Scientist: The binder covers a patch of helices, strands and loops on a bacterial mRNA-degrading endonuclease, where hydrophobic side chains lie beside polar ones.

The target is: MVNKNNSKATAKTKKYIPEKGDFIWVEFNPTKGHEQSGYRPAIVITPYENNSVTGLAVVCPITSKVKKYIFEVAFNSTEISGAILVDQLRSIDIKNRKIKFIEKASNKTIADTVGKALALIGS

The starting design, a 67-residue minibinder, is: MTEENIKKSVKLFIKKYPKYEKEFEEFKEKIIKNPNEKTEKALEILILLYAIGSEEGFIKALKKFLS

Co-folded model of the target and the binder:
Amino acid sequence: MVNKNNSKATAKTKKYIPEKGDFIWVEFNPTKGHEQSGYRPAIVITPYENNSVTGLAVVCPITSKVKKYIFEVAFNSTEISGAILVDQLRSIDIKNRKIKFIEKASNKTIADTVGKALALIGS
Amino acid sequence: MTEENIKKSVKLFIKKYPKYEKEFEEFKEKIIKNPNEKTEKALEILILLYAIGSEEGFIKALKKFLS
């Protein structure tokens, strides 16, 4: 009987689709040249259903330099810590970007991030 | 953000809230015709509200953009 575990029977490369609450490494600004290199951390705030259907995920970048700015969400997790920059939220085309999963954010961090994103459109 | 992504997102919006189809079509046209930082942010926020927000909050944000 094949069940929910059929994905682990296929050991080939699986396409990761980000989902709400994932901390990820993502290439934010893949401009040609040398202005930016490597991955930056971010939190995914749109759910799997949106991301998989549209090919577009909304993320907020993360910085290690906490400034206690009103649209920062400070957090301290197992693999990463810092501040989520909610006013810098970006859509990313997940087909054309390198994305690597880090860990799941806490429910509190997710709720705080979403709440500040909603405040941006209320102002 | 591509025109294909925008069209797919708006299709989801209309499916969830069909009585606002005309507003969603207007939103789509404005975004496609004038892509900039503000229109990209508006789409990004509406995607989030579609997924986890209330109908009231979503429609308020949509109408604020169109006003």
């Amino acid at each position: 009987m094949v069940n929910k575990n059929n994905s682990k029977a296929t050991a080939k490369t699986k396409k990761y689709i980000p989902e709400k609450g994932d901390f990820i490494w993502v290439e934010f600004n893949p401009t040609k040249g040398h202005e930016q290199s490597g991955y930056r951390p971010a939190i995914v705030i749109t759910p799997y259903e949106n991301n998989s259907v549209t090919g577009l995920a909304v993320v907020c970048p993360i910085t290690s330099k906490v400034k206690k700015y009103i649209f920062e969400v400070a957090f301290n997790s197992t693999e990463i810590s810092g501040a989520i920059l909610v006013d810098q939220l970006r859509s990313i085309d997940i087909k054309n970007r390198k994305i690597k999963f880090i860990e799941k954010a806490s429910n509190k961090t997710i709720a705080d991030t979403v709440g500040k994103a909603l405040a941006l459109i209320g102002s | 953000m591509t025109e294909e992504n925008i069209k797919k997102s708006v299709k989801l919006f209309i499916k969830k809230y069909p009585k606002y189809e005309k507003e969603f079509e207007e939103f789509k046209e404005k975004i496609i015709k004038n892509p900039n930082e503000k229109t990209e942010k508006a789409l990004e926020i509406l995607i989030l509200l579609y997924a986890i927000g209330s109908e009231e909050g979503f429609i308020k944000a949509l109408k604020k953009f169109l006003s």

Colleague: Every structure and binding effect here is a computational prediction, with no experimental measurement behind it. Each step is compared with the incumbent, the best design so far.

Scientist: The first step is L48→R/K64→R. Binder L48, in helix 3, packs against target I45, while K64 grazes target S123. Would it be worth keeping?

Colleague: No, predicted binding declines, and the model cannot place the binder reliably. A charge at 48 probably suits this hydrophobic spot poorly.

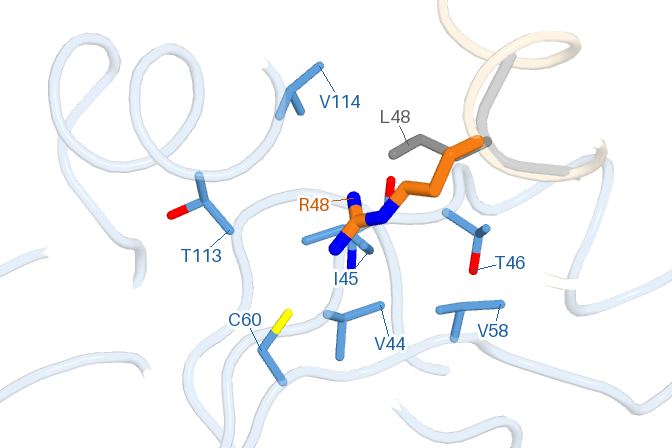
L48→R overlaid on the earlier pose near target I45 and V58, with the old side chain gray, the new orange and target residues blue. The close-ups each come from a single predicted structure, whose polar contacts are dashed; the text counts only contacts that most of the models share.

Scientist: In S9→Y/I45→F, binder S9 brushes target T54 and binder I45 rests on target I121. What happens to the bound state?

Colleague: It is predicted to be destabilised, with no dependable pose. Either ring could be too bulky.

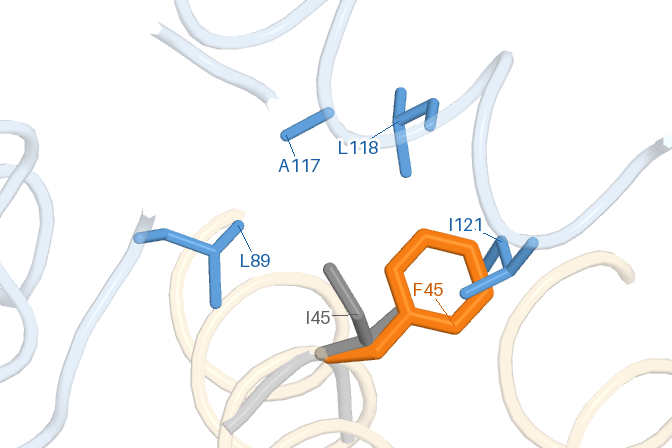
I45→F overlaid on the earlier pose near target L89 and I121.

Scientist: Binder L12 lies against target V53 and T54, and A51 against target P47. Does L12→K/A51→G tighten or loosen the complex?

Colleague: It loosens the modelled complex and leaves the pose uncertain. Lysine puts a charge beside valine and glycine can weaken a helix, so either may contribute.

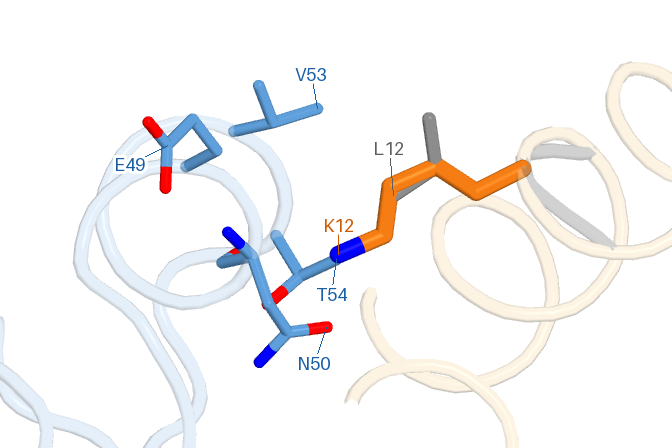
L12→K overlaid on the earlier pose near target V53 and T54.

Scientist: Binder N5 hydrogen-bonds to the target's T54 backbone and touches its L56; binder L49 meets target I121. Is N5→L/L49→V worth adopting?

Colleague: No, computed binding falls and the placement is unreliable. Leucine's side chain cannot hydrogen-bond, and valine may fall short of I121.

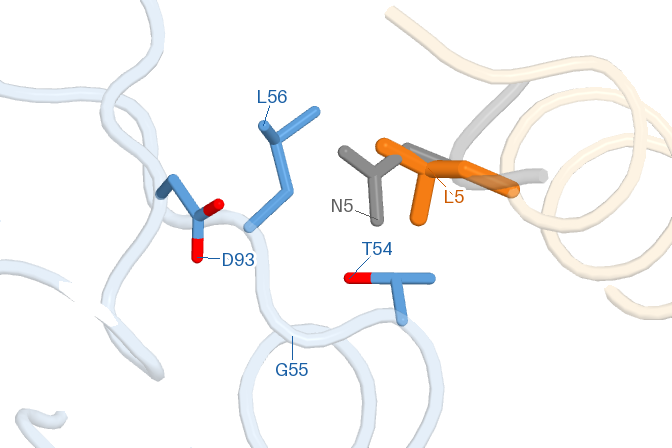
N5→L beside target T54 and L56.

Scientist: L12→I/I47→F changes the binder leucine on target V53 and T54, and the isoleucine on target V58. How does the bound state respond?

Colleague: It is less stable in the model, with no trustworthy pose. Crowding by the ring is one possible cause.

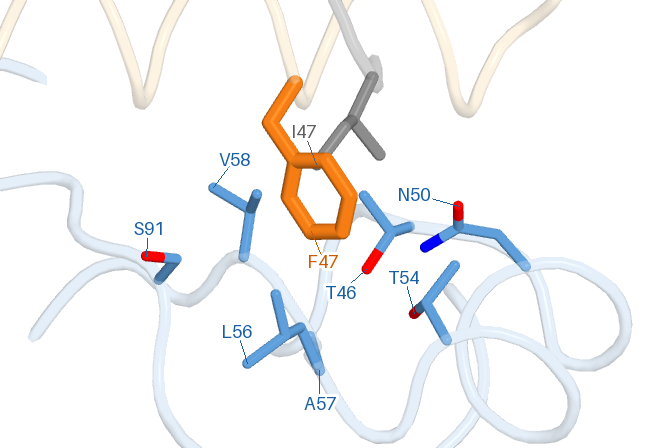
I47→F among target N50, L56 and V58.

Scientist: Binder K8, in helix 1, leans on target T54. Is the complex tighter or looser with K8→H?

Colleague: Looser, by prediction, and the pose is doubtful. Histidine may be unable to mimic the packing of lysine's long, flexible chain.

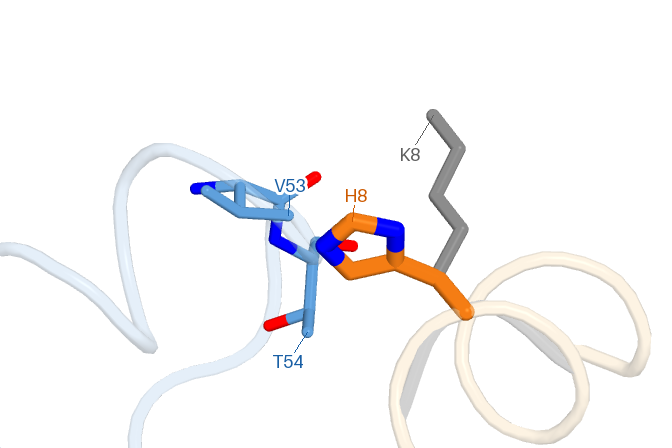
K8→H overlaid on the earlier pose near target V53 and T54.

Scientist: Binder E40, in helix 3, has no lasting target contact. Would E40→I be worth keeping?

Colleague: Yes, predicted binding improves, making this the incumbent. I40 only grazes target S91, but binder M1 gains contact with target L56, and L48 with target V58. The benefit may come indirectly, from how the binder sits.

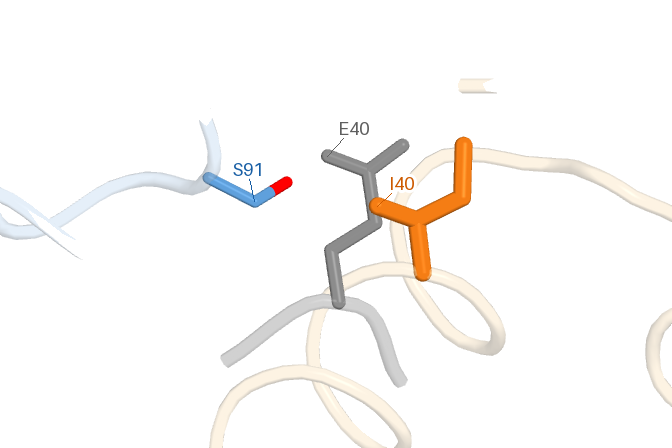
E40→I beside target S91.

Scientist: Binder T2 skims target D93, and N5 bonds to the target's T54 backbone. How would you characterise T2→K/N5→E?

Colleague: The modelled bound state is strongly destabilised, without a reliable pose. Glutamate cannot donate asparagine's hydrogen bond and may repel D93.

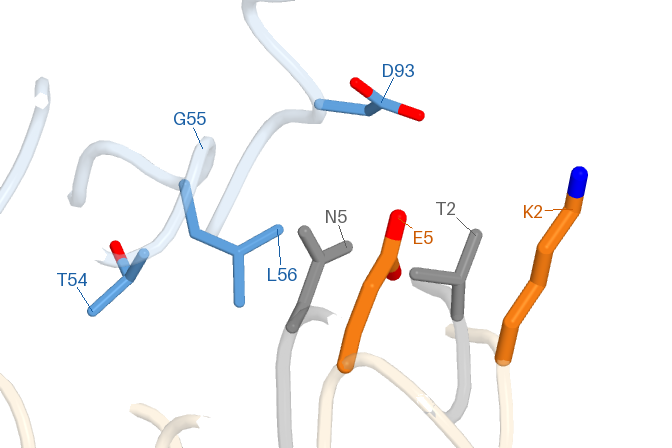
T2→K/N5→E near target T54, L56 and D93.

Scientist: Binder K11 has no steady target contact, and A51 sits on target P47. Does K11→E/A51→Y tighten or loosen things?

Colleague: It greatly tightens the modelled complex, and both substitutions enter the incumbent. Y51 reaches target N50 as well as P47, while E11 stays clear. Aromatic rings pack well on proline, a plausible explanation, though the substitutions are not separated.

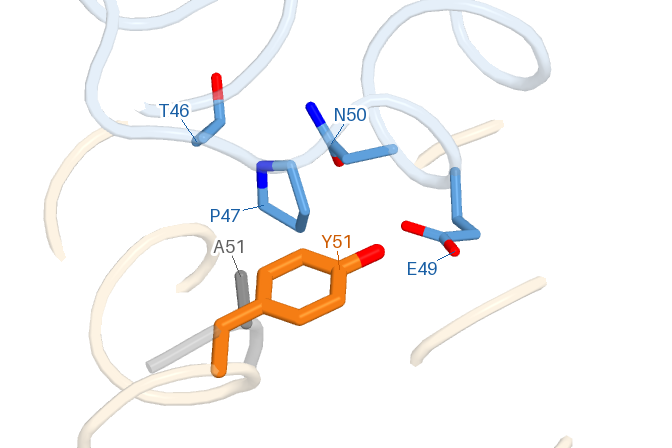
A51→Y beside target P47 and N50.

Scientist: Binder E44 packs against target R90 and S91, hydrogen-bonding to the serine's backbone and side chain. I47 now only brushes target T46, N50, L56 and V58. Should E44→K/I47→F be adopted?

Colleague: No, predicted binding drops sharply and the pose is unsettled. Lysine cannot accept those hydrogen bonds and faces a positive arginine, but F47 may share the blame.

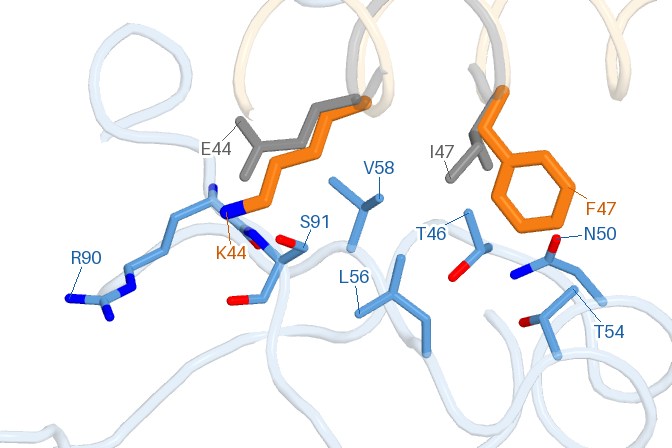
E44→K/I47→F overlaid on the earlier pose near target V58, R90 and S91.

Scientist: Binder I45 touches target I121, and L48 nestles among target I45, V58, L89 and I121. What does I45→L/L48→M do to the bound state?

Colleague: It is heavily destabilised in the prediction. L45 retains I121, while M48 trades target L89 for A117. Both remain hydrophobic, suggesting that shape matters too.

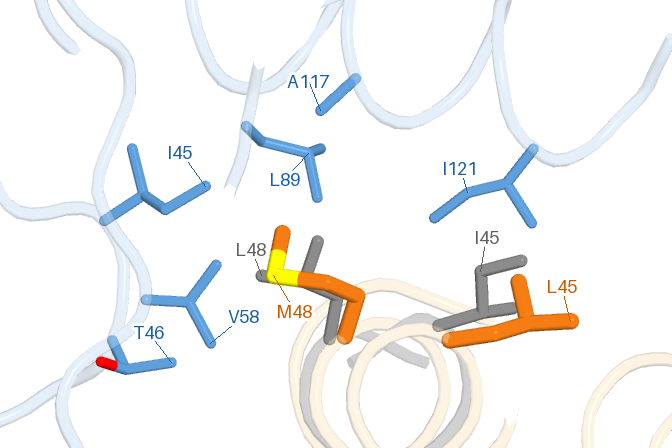
I45→L/L48→M among target I45, V58, L89, A117 and I121.

Scientist: Binder I14 makes no consistent target contact, and Y51 covers target P47 and N50. Tighter or looser with I14→V/Y51→L?

Colleague: Much looser in the model. L51 keeps both partners and adds target T46, and V14 stays off the target, so the contacts don't explain the loss.

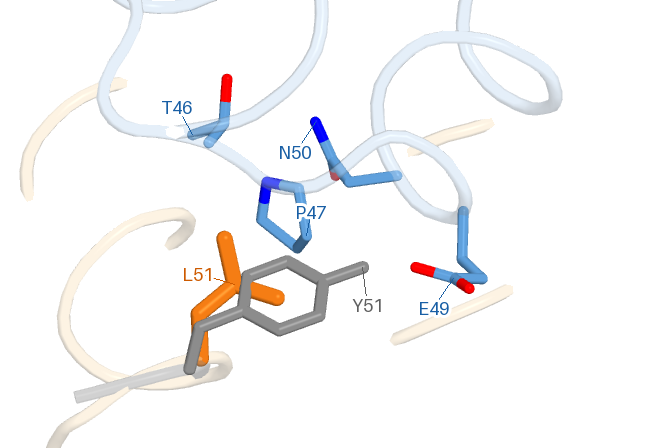
Y51→L beside target T46, P47 and N50.

Scientist: K8→Q/L49→I alters the binder residues on target T54 and I121, respectively. Is it worth keeping?

Colleague: No, computed binding declines steeply. Q8 keeps T54 and adds target V53, while I49 still meets I121. The contacts offer no clear reason.

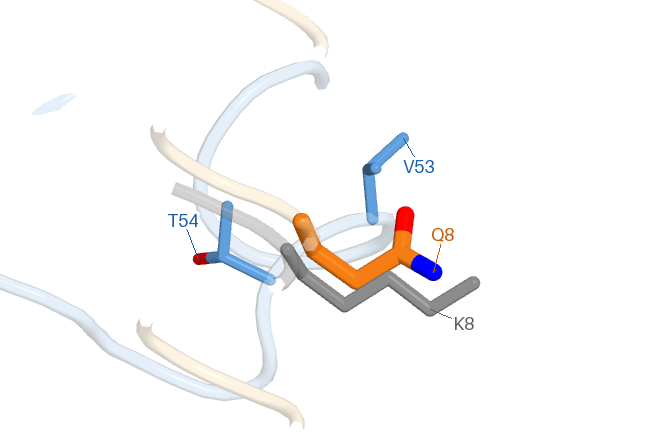
K8→Q beside target V53 and T54.

Scientist: Binder K41 hydrogen-bonds to the target's L89 backbone, and I47 lightly touches target T46, N50, L56 and V58. How does K41→R/I47→V affect the bound state?

Colleague: It is essentially unaltered in the prediction, so the incumbent stays. Both keep their contacts, presumably because arginine also donates hydrogen bonds and valine is compact and branched.

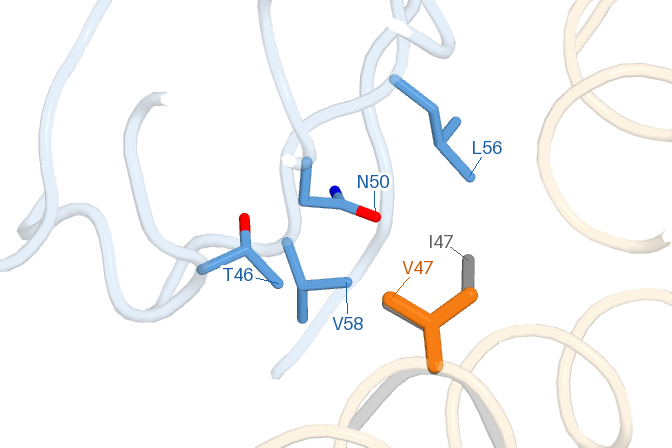
I47→V among target T46, N50, L56 and V58.

Scientist: Does I47→Y alone, at that same lightly touching binder position, tighten or loosen the complex?

Colleague: It loosens the modelled complex severely, leaving no credible pose. Together with the phenylalanine variants, this suggests there is no room for a ring.

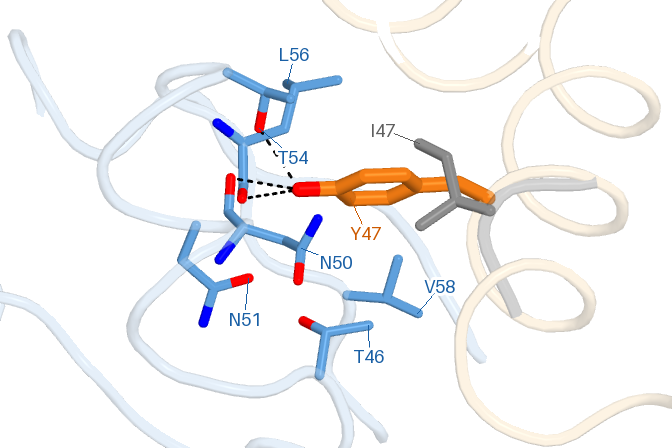
I47→Y among target T46, N50, L56 and V58.

Scientist: Binder K19, in a loop, has no steady target contact; I52 packs against target V114, A117 and L118. Would you keep K19→E/I52→Y?

Colleague: Yes, predicted binding improves, and the pair joins the incumbent. Y52 gives up A117 but reaches target K20 and hydrogen-bonds to the target's I45 backbone. Combining a ring with a hydroxyl probably helps, although E19, still off the target, could contribute.

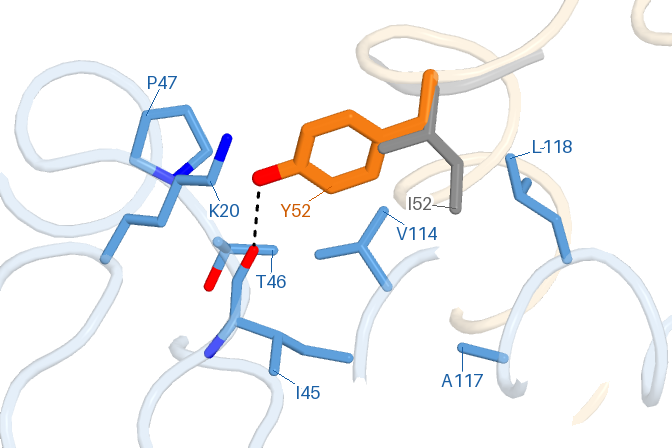
I52→Y among target K20, I45, V114 and L118.

Scientist: Binder N5 engages target T54 and L56, and Y51 target P47 and N50. What is the impact of N5→Q/Y51→A?

Colleague: The computed bound state barely changes, and the incumbent remains. A51 loses N50, while Q5 keeps L56 and hydrogen-bonds to the target's G55 backbone and D93 instead of T54. Those bonds may offset the lost ring, or Y51 may matter less than it seemed.

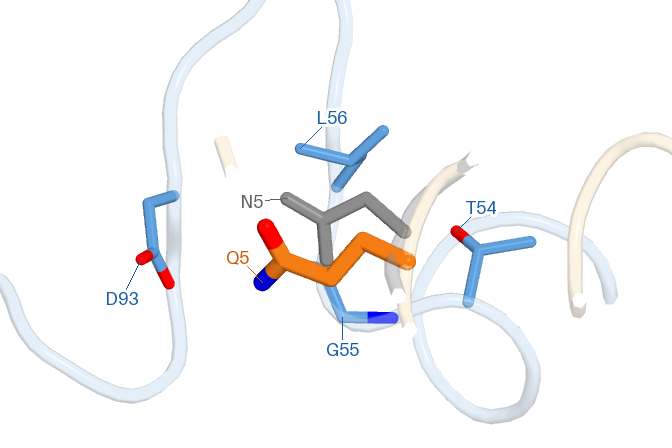
N5→Q near target G55, L56 and D93.

Scientist: Binder I40 grazes target S91, and Y51 again starts on target P47 and N50. Does I40→T/Y51→K tighten or loosen the complex?

Colleague: It loosens it greatly in the model. T40 still grazes S91, and K51 retains only P47. So did alanine, which suggests that lysine's charge or the more polar residue at 40 matters more than losing N50.

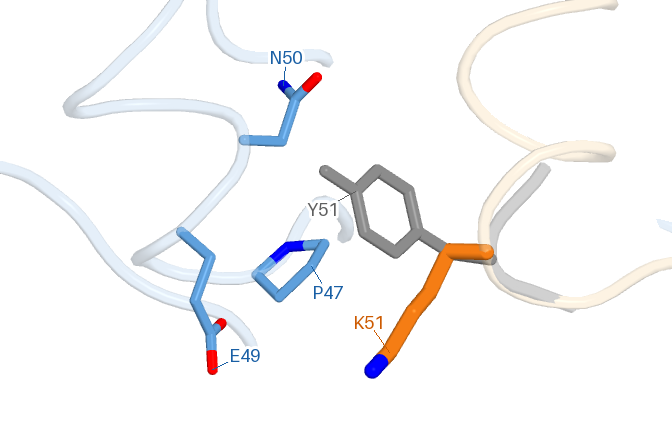
Y51→K beside target P47, E49 and N50.

Scientist: Which design is best overall?

Colleague: The one carrying K11→E/K19→E/E40→I/A51→Y/I52→Y. It is predicted to bind far better than the start, with a confidently modelled interface.

Its sequence is: MTEENIKKSVELFIKKYPEYEKEFEEFKEKIIKNPNEKTIKALEILILLYYYGSEEGFIKALKKFLS

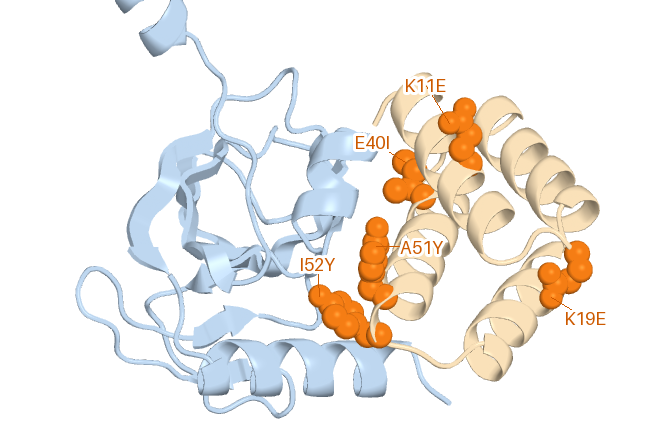
The final complex, with the target pale blue, the binder pale orange and side chains that differ from the start as orange spheres.

Scientist: What does this target want from a binder?

Colleague: The predictions favor a hydrophobic face on helix 3, with binder L48 among target I45, V58, L89 and I121, and binder I45 and L49 against I121. Position 47 suits a compact, branched residue, and 40 prefers isoleucine to glutamate. Tyrosine at 52 offers packing and a backbone hydrogen bond. Tyrosine at 51 covers target P47 and N50, though alanine is tolerated alongside Q5.

Around that face, the model favors glutamate at binder 44 for target R90 and S91, lysine or arginine at 41 for the target's L89 backbone, and an amide at 5. Binder K8 and L12 cover target T54 and V53, and M1 rests on target L56.

The clearest things to avoid are rings at 47 and histidine at 8. Paired substitutions also caution, less firmly, against positive charge at 12, 44, 48 or 51, glutamate at 5, and reshaping the side chains at 45, 48 and 49, even with similar hydrophobic ones.